# Side-chain substitutions in a nanobody against a RelE/ParE family toxin

The target was a type II toxin-antitoxin system RelE/ParE family toxin from Streptomyces, possibly a single domain of it.

Target sequence: MTYEIIWEPEALAQAERFAKEDPAGVRQVFTAVDHLADDPRPDGAFGSADVLRIHVGVYRVMYEISDQQVRVSVIHLGRVR

Starting nanobody, numbered sequentially along the chain: QVQLVESGGGLVQAGDSLRLSCAASGRTSFFLTMGWFRQAPGKERERVASIDWLEKSTDYADSVKGRFTISRDNAKRTLYLQMNTLKPEDTAVYYCAASPSSTRTYWGQGTQVTVSS

Predicted structure:
Amino acid sequence: MTYEIIWEPEALAQAERFAKEDPAGVRQVFTAVDHLADDPRPDGAFGSADVLRIHVGVYRVMYEISDQQVRVSVIHLGRVR
Amino acid sequence: QVQLVESGGGLVQAGDSLRLSCAASGRTSFFLTMGWFRQAPGKERERVASIDWLEKSTDYADSVKGRFTISRDNAKRTLYLQMNTLKPEDTAVYYCAASPSSTRTYWGQGTQVTVSS
Repeated sequence: MTYEIIWEPEALAQAERFAKEDPAGVRQVFTAVDHLADDPRPDGAFGSADVLRIHVGVYRVMYEISDQQVRVSVIHLGRVR
Repeated sequence: QVQLVESGGGLVQAGDSLRLSCAASGRTSFFLTMGWFRQAPGKERERVASIDWLEKSTDYADSVKGRFTISRDNAKRTLYLQMNTLKPEDTAVYYCAASPSSTRTYWGQGTQVTVSS
């Protein structure tokens, strides 16, 4: 089962902002987020059943899962440092 | 599912211009990179131009530099290729490609461009 990945506007704006100084790190974020399409609840994800977070390098990605719509929505991207 | 649909191809004369479009439809991922490829009969598919959202950079095949311009409109999720000073050698099926990551690429069905002398 492959989930659709949707980037919310605020999360994309954060990714664009971080990419100005760290394009390689943000590229890794996009790769990790794309893997959620095949495994939306990977080992290391934390939070509630439907709103989860993963770490990718210095970044924390927050996303929401809809199993009924087969969709993952990236709602926030933050930097740990 | 993502679908990419090309348009704007056709039959033109050498020296003419064409503008190709590629629209993403369906439930949409954001695309990190997008590009145009082409395949002439009996030849392998070749990269024509690409655009990288993170680096804010474009890249072109030597054979089209100075004549073709790639651009994208992220709000419309549309990719463009402005093709100026077309030559018979540009005759090919042009394909849109879009990648949400380093490891996944979606392809369109292609649009025919034919340039007669």

All structures and binding effects here were computed rather than measured, and the predictions may be mistaken.

## 1. R104K

The first candidate replaced the binder's R104, a CDR3 residue that lay against the target's D34 and formed salt bridges with D34 and D38. R104K left the binder a much weaker one in the prediction, and the starting design remained the incumbent.

The lysine only grazed the target's E4, and the binder's R27, W53 and E55 lost packing contacts. The charge was conserved, so the broad guanidinium group of arginine may have been needed to hold this particular design in position.

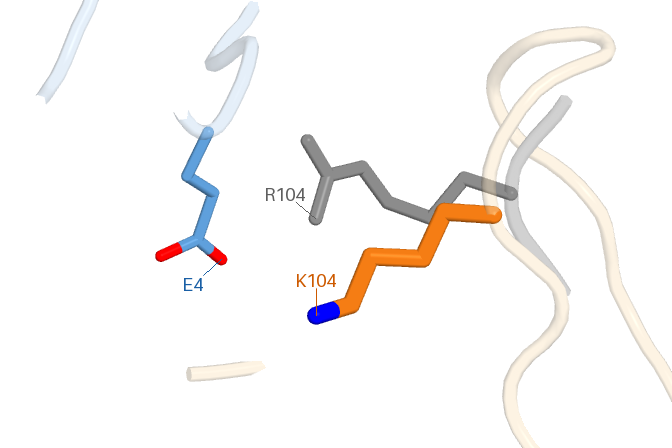
R104K near the target's E4, with the old binder laid onto the new pose; in close-ups the old side chain is gray, the new one orange and target residues blue. Throughout, dashed lines are the polar contacts of just the one model drawn; only those that persist from model to model count as bonds in the text.

## 2. S29Y and T103N

In CDR1, S29 hydrogen-bonded to the backbone of the target's I5, while T103 in CDR3 only brushed the target's D34 and H35. The S29Y/T103N variant was expected to bind less tightly than the incumbent.

Y29 rested against the target's I5 without the serine's hydrogen bond, and N103 stayed peripheral. The binder's T28 gained a backbone hydrogen bond to the target's E4. A small hydroxyl may suit this strand better than a ring, although neither substitution was tested alone.

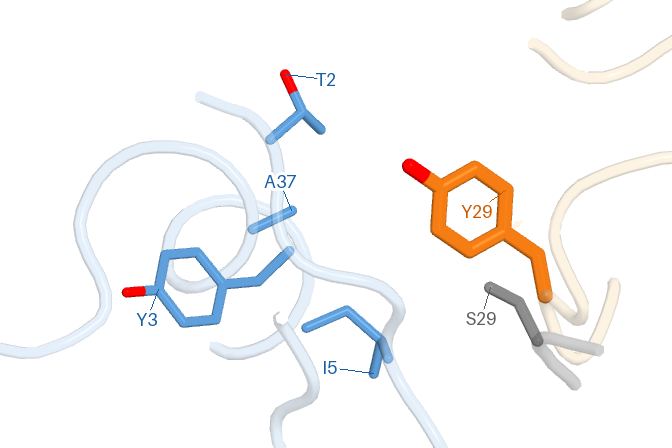
S29Y with the target's T2, Y3, I5 and A37.

## 3. T28L and L54F

The binder's T28 in CDR1 made slight contact with the target's E4 and I5, and L54 in CDR2 sat against the target's helical V26 and R27. The predicted outcome of T28L with L54F for engagement of the target was a large loss.

No reliable bound arrangement emerged, so no new contacts could be read. A rigid ring may have been too bulky for the leucine's site, but T28L could also have contributed.

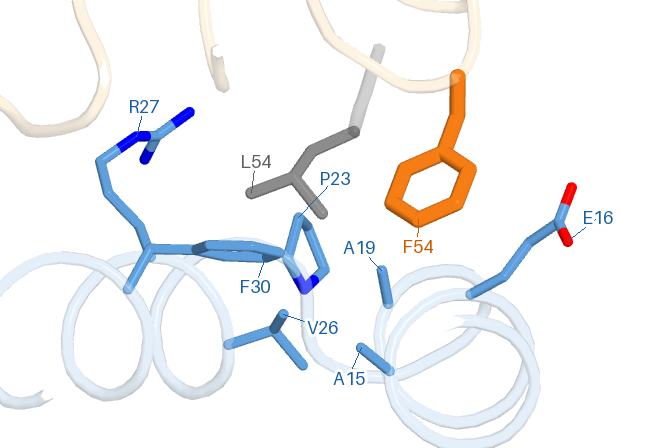
L54F with target residues including P23, V26, R27 and F30.

## 4. E55I and S101R

E55 in CDR2 touched the target's P23 and formed a salt bridge with its R27. S101 in CDR3 nestled against the target's D34 and hydrogen-bonded to it. The binder with E55I and S101R was predicted to underperform the incumbent by a wide margin.

The model could not place this candidate with confidence. Isoleucine cannot form a salt bridge, and arginine needs far more room than serine, so either change might have been responsible.

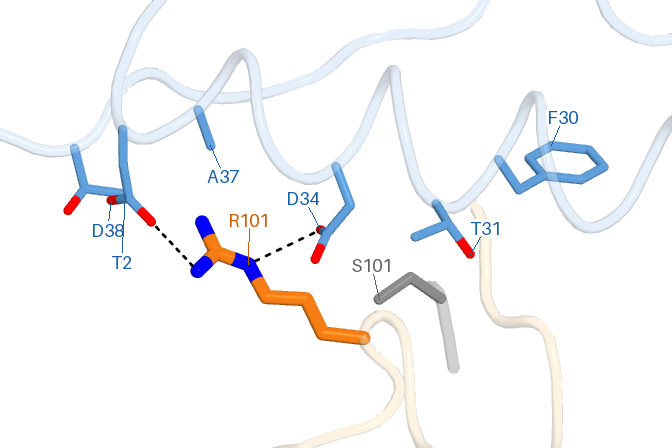
S101R with target residues including F30, T31, D34 and D38.

## 5. R27H and R104N

Both binder arginines were paired with target acids, R27 in CDR1 with E4 and R104 with D34 and D38. The computed effect of R27H and R104N on binding was strongly detrimental.

H27 leaned on the target's T2 and made a main-chain hydrogen bond with I5, and N104 hydrogen-bonded to the target's D34. The salt bridges were gone, however. Shorter, largely uncharged side chains were probably poor replacements, though the share of each was unresolved.

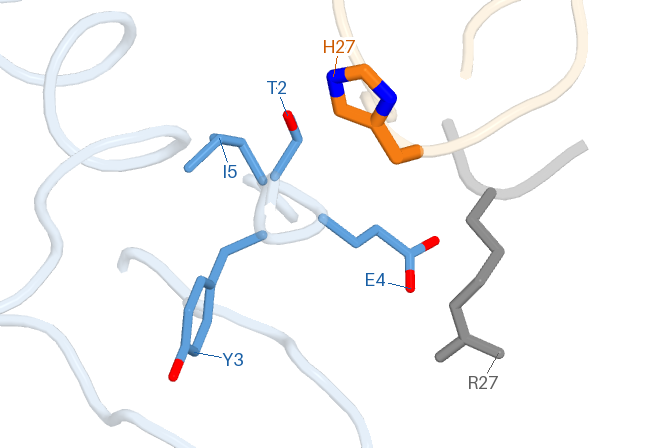
R27H with the target's T2, Y3, E4 and I5, the old binder laid onto the new pose.

## 6. R27D and R104E

This candidate turned the same binder arginines, partners of the target's E4, D34 and D38, into acids. R27D and R104E left the binder with far weaker predicted binding.

No dependable complex was obtained. Carboxylates now occupied positions that had faced carboxylates, making repulsion a plausible cause.

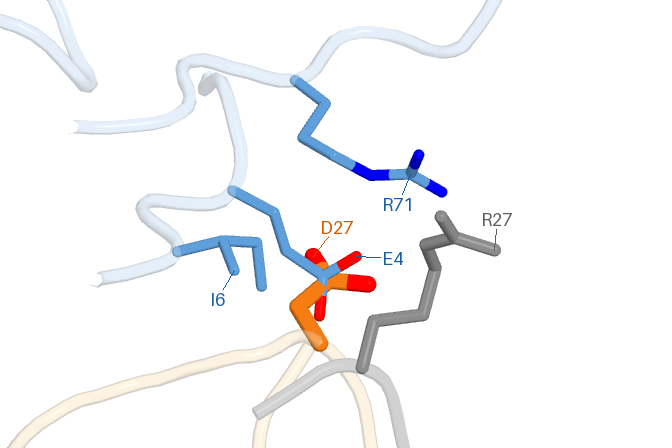
R27D with the target's E4, I6 and R71, the variant laid onto the earlier design's pose.

## 7. L54I

The binder's L54, which lay against the target's V26 and R27, was exchanged for its isomer. The L54I variant was expected to bind about as well as the incumbent, which was retained.

Isoleucine kept those contacts and also reached the target's P23. The site apparently accepted different branching as long as size and aliphatic character were preserved, and the added contact brought no clear benefit.

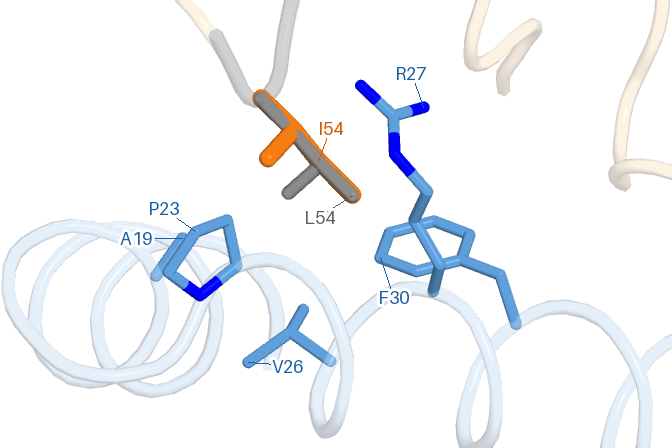
L54I with the target's A19, P23, V26, R27 and F30.

## 8. D52S and P100D

D52 in CDR2 formed a salt bridge with the target's R27, and P100 in CDR3 skimmed the target's F30 and D34. For engagement of the target, the modelled outcome of D52S and P100D was a heavy loss.

S52 found no lasting partner, and D100 brought a negative charge close to the target's D34. The binder's S101 and R104 no longer nestled against that aspartate, and its E55 left the target's P23. The pair removed an attraction and introduced a likely repulsion, and their costs could not be separated.

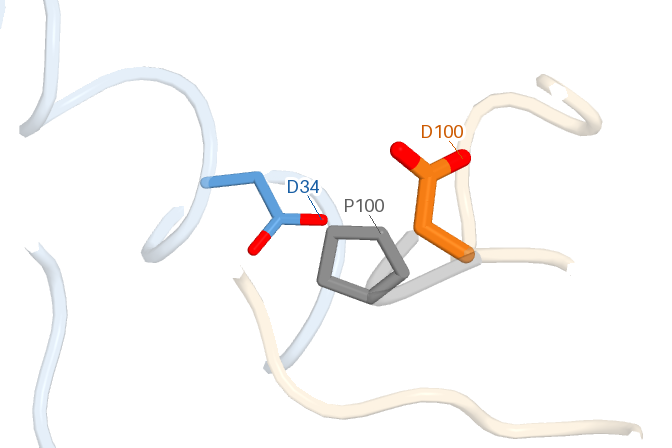
P100D beside the target's D34.

## 9. T28F and S102T

Both original residues were marginal, the binder's T28 near the target's E4 and I5, and S102 of CDR3 near the target's R27 and T31. The binder with T28F and S102T underperformed the incumbent in the prediction.

F28 lay against the target's I5 and D34, while T102 met the target's R27 and hydrogen-bonded to T31. The binder's own R27 shifted from the target's E4 toward A37 and D38, forming a salt bridge with the latter, and its E55 lost contact with the target's P23. This rearrangement may have offset the local gains, but the contacts did not clearly explain the result.

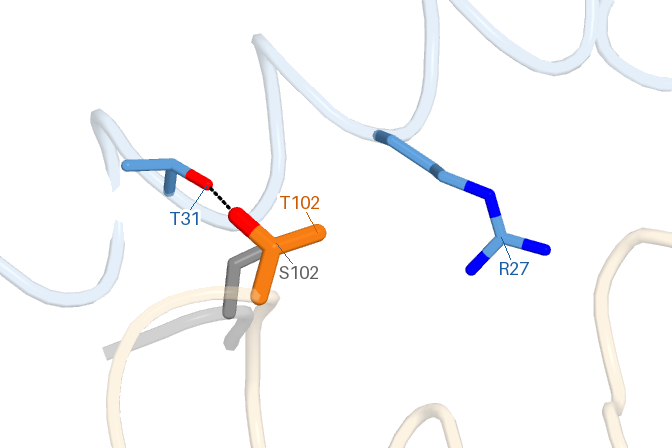
S102T with the target's R27 and T31.

## 10. T33R and W53S

The binder's T33 in CDR1 scarcely reached the target's R27, whereas W53 in CDR2 covered the target's A15, E16 and F30. The predicted effect of T33R and W53S on binding was severely detrimental.

R33 placed a positive charge near the target's R27, S53 made no stable contact, and the binder's E55 slipped off the target's P23. Repulsion and the loss of a broad aromatic surface were both credible causes.

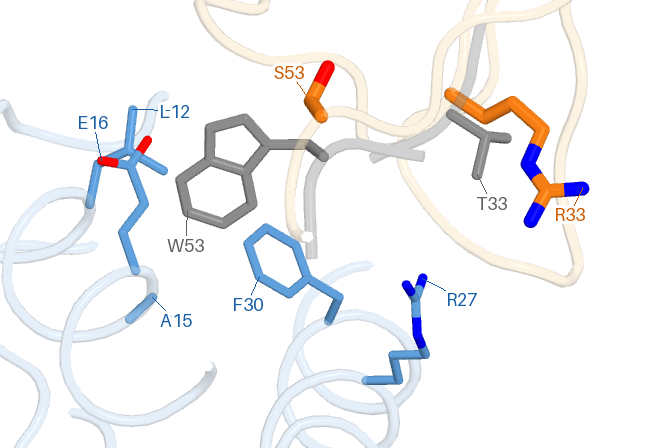
W53S and T33R with the target's L12, A15, E16, R27 and F30.

## 11. L54Y

A tyrosine alone replaced the binder's L54, the neighbor of the target's V26 and R27. L54Y left the binder a far weaker one by prediction.

The bound position became uncertain, as it had with the candidate containing L54F. Since isoleucine was tolerated, the likeliest reading was that this site on the helix had room for a branched aliphatic group but not an aromatic ring.

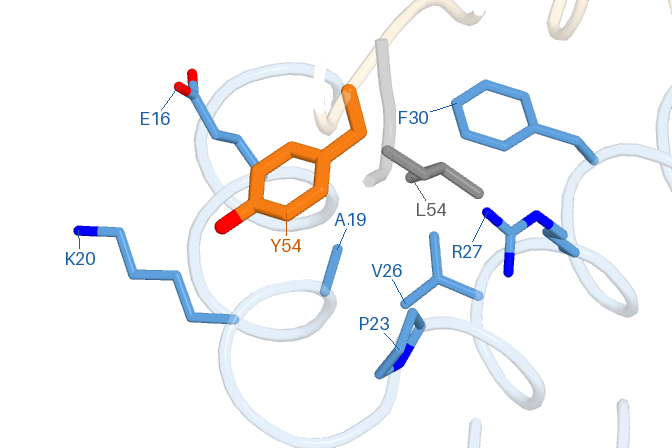
L54Y with target residues including A19, P23, V26, R27 and F30.

## 12. L32I and S102D

L32 in CDR1 rested on the target's F30, and the binder's S102 lay at the fringe of the target's R27 and T31. The L32I/S102D variant was expected to bind more tightly than the incumbent, and it took over that role.

I32 preserved the contact with the target's F30, which the binder's L54 now also reached. D102 lay along the target's R27 and formed a salt bridge with it, joining the binder's D52 and E55 around that arginine. The new charge pair was an attractive explanation, but improved nonpolar packing could also have mattered. Both substitutions were carried forward.

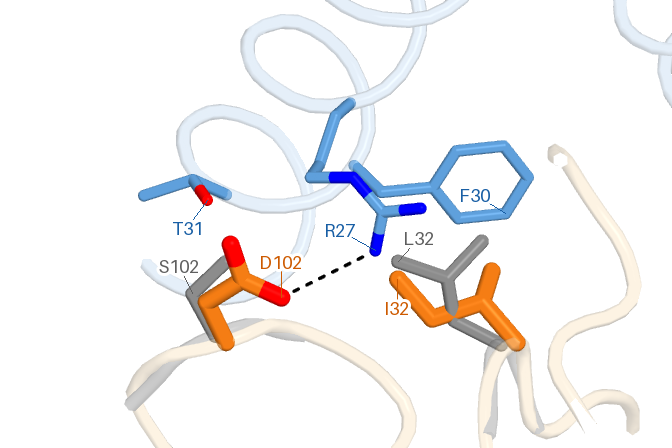
S102D and L32I with the target's R27, F30 and T31.

## 13. T28Y

In the new incumbent, the binder's T28 made only glancing contact with the target's I5 and I6. The predicted outcome of T28Y for engagement of the target was an improvement, and this candidate became the incumbent.

Y28 spanned the strand and the helix, touching the target's I5 and D34 and hydrogen-bonding to D34. The binder's R27 gave up its salt bridge with the target's E4, but moved away from the like-charged R71, settled against T2 and made a main-chain hydrogen bond with I5.

Phenylalanine had reached the same target residues in candidate 9 without the hydrogen bond. The hydroxyl may therefore have been important, although that candidate also differed at binder positions 32 and 102.

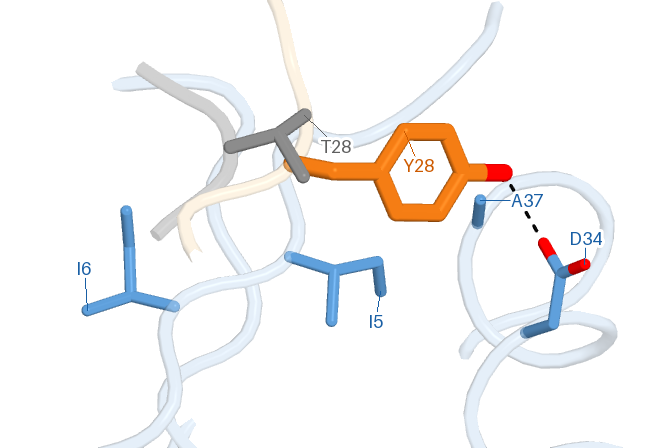
T28Y with the target's I5, I6, D34 and A37.

## 14. Y28L and P100F

The binder's Y28 linked the target's I5 and D34, while P100 sat lightly beside the target's F30 and D34. The binder with Y28L and P100F was computed to underperform the incumbent badly.

L28 touched the target's W7 instead, and F100 met the target's F30. The binder's L54 lost its contact with that phenylalanine, and its S101 and R104 lost their packing against the target's D34. Removing the tyrosine, replacing a proline that may have shaped CDR3, or both could have displaced the loops.

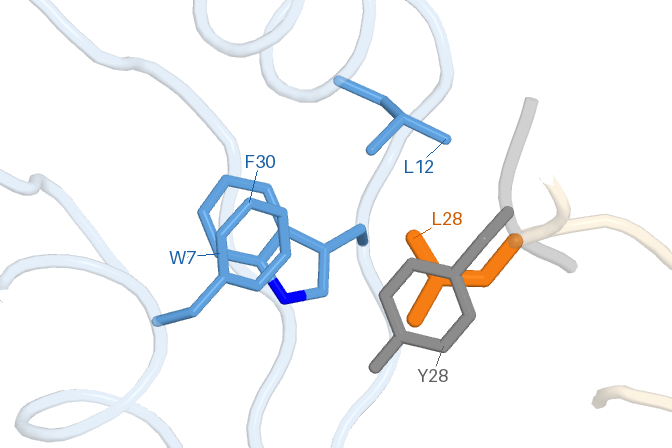
Y28L with the target's W7, L12 and F30, the old binder laid onto the new pose.

## 15. D102F

Phenylalanine replaced the binder's D102, which lay against the target's R27 in a salt bridge. The modelled effect of D102F on binding was strongly detrimental.

F102 still contacted the arginine but could not pair with its charge. Together with the threonine candidate, this suggested that contact alone was insufficient here and that the carboxylate mattered, although the ring's bulk may have added a penalty.

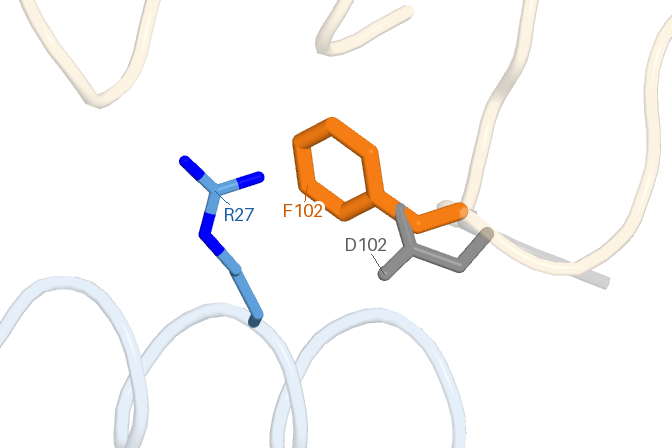
D102F beside the target's R27.

## 16. L54E

The binder's L54, now in contact with the target's V26, R27 and F30, was changed to glutamate. L54E left the binder a much weaker one in the computed comparison.

E54 touched the target's A19 instead, as did the binder's W53. The binder's E55 lost both the target's P23 and its salt bridge with the target's R27, and K56 of the binder lost packing against the target's E16. Acids elsewhere paired well with the target's arginine, but this largely nonpolar site probably could not accommodate a charge.

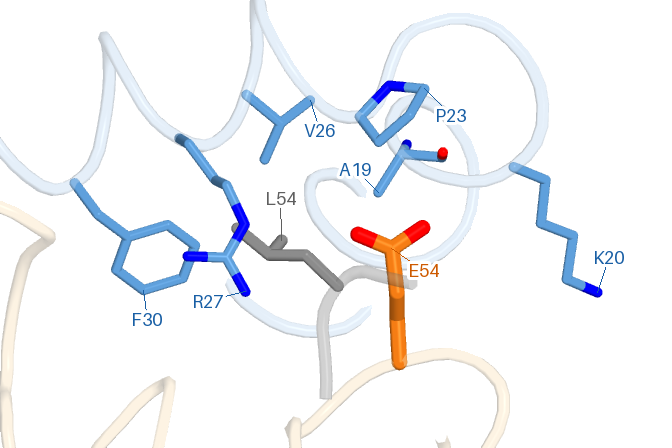
L54E with target residues including A19, P23, V26, R27 and F30.

## 17. R104K

Lysine was tried again in place of the binder's R104, still paired with the target's D34 and D38, but now alongside Y28, I32 and D102. The R104K variant was expected to bind about as well as the incumbent, which stayed in place.

K104 kept the packing and salt bridge with the target's D34, though not the bridge to D38. The same substitution had been very costly in the starting design. The interactions acquired since may have held the binder firmly enough that arginine's wider reach was dispensable.

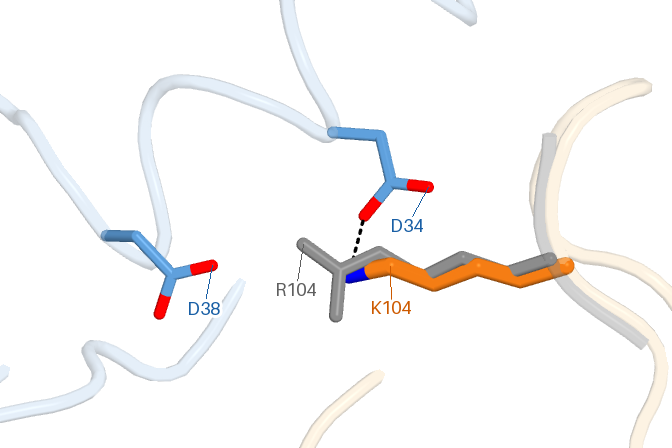
R104K with the target's D34 and D38.

## 18. S101R

Arginine alone replaced the binder's S101, which sat against the target's D34 and hydrogen-bonded to it. The predicted outcome of S101R for engagement of the target was a large loss.

As in candidate 4, no trustworthy arrangement was found, and this time E55I was absent. A positive charge might seem suited to a neighboring aspartate, but the space was probably too tight for so long a side chain.

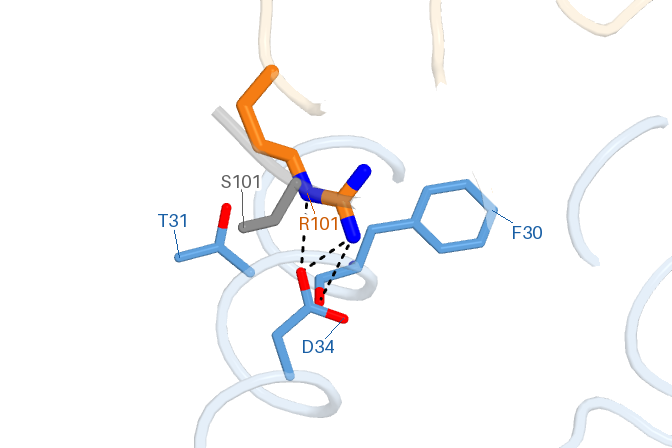
S101R with the target's F30, T31 and D34.

## The resulting design

The best design overall was candidate 13, carrying T28Y, L32I and S102D. It was predicted to bind far better than the starting nanobody, and its interface was modelled with confidence.

Final sequence: QVQLVESGGGLVQAGDSLRLSCAASGRYSFFITMGWFRQAPGKERERVASIDWLEKSTDYADSVKGRFTISRDNAKRTLYLQMNTLKPEDTAVYYCAASPSDTRTYWGQGTQVTVSS

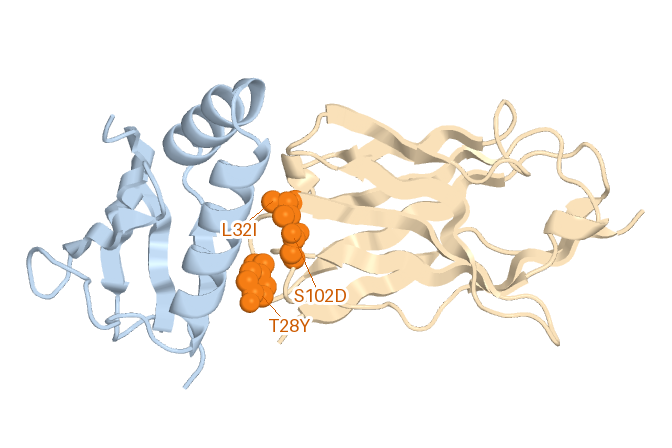
The whole final complex, with the target pale blue, the binder pale orange and side chains that differ from the start as orange spheres.

## What the target asks of a binder

The predictions favored acidic side chains around the target's R27, supplied by the binder's D52, E55 and D102. Beside them, they favored nonpolar cover for the target's F30, provided by the binder's F30, I32, W53 and L54. Binder position 54 did best with leucine or isoleucine, and poorly with a ring or an acid. At the border of this patch, the binder's K56 paired with the target's E16.

Around the target's D34 and D38, the predictions favored hydrogen-bond donors and positive charge, each of a suitable size: tyrosine at binder position 28, a small serine at 101 and arginine at 104. Lysine served at 104 only in the improved design. Along the target's stretch from T2 to W7, the favored design relied on backbone hydrogen bonds from the binder's R27 and S29.

The predictions argued against bulk at binder positions 54 and 101 and against trading the acid at 102 for a ring. Less certainly, because the substitutions came in pairs, they disfavored removing the binder's W53 or P100, placing acids near the target's D34, and placing a base near the target's R27.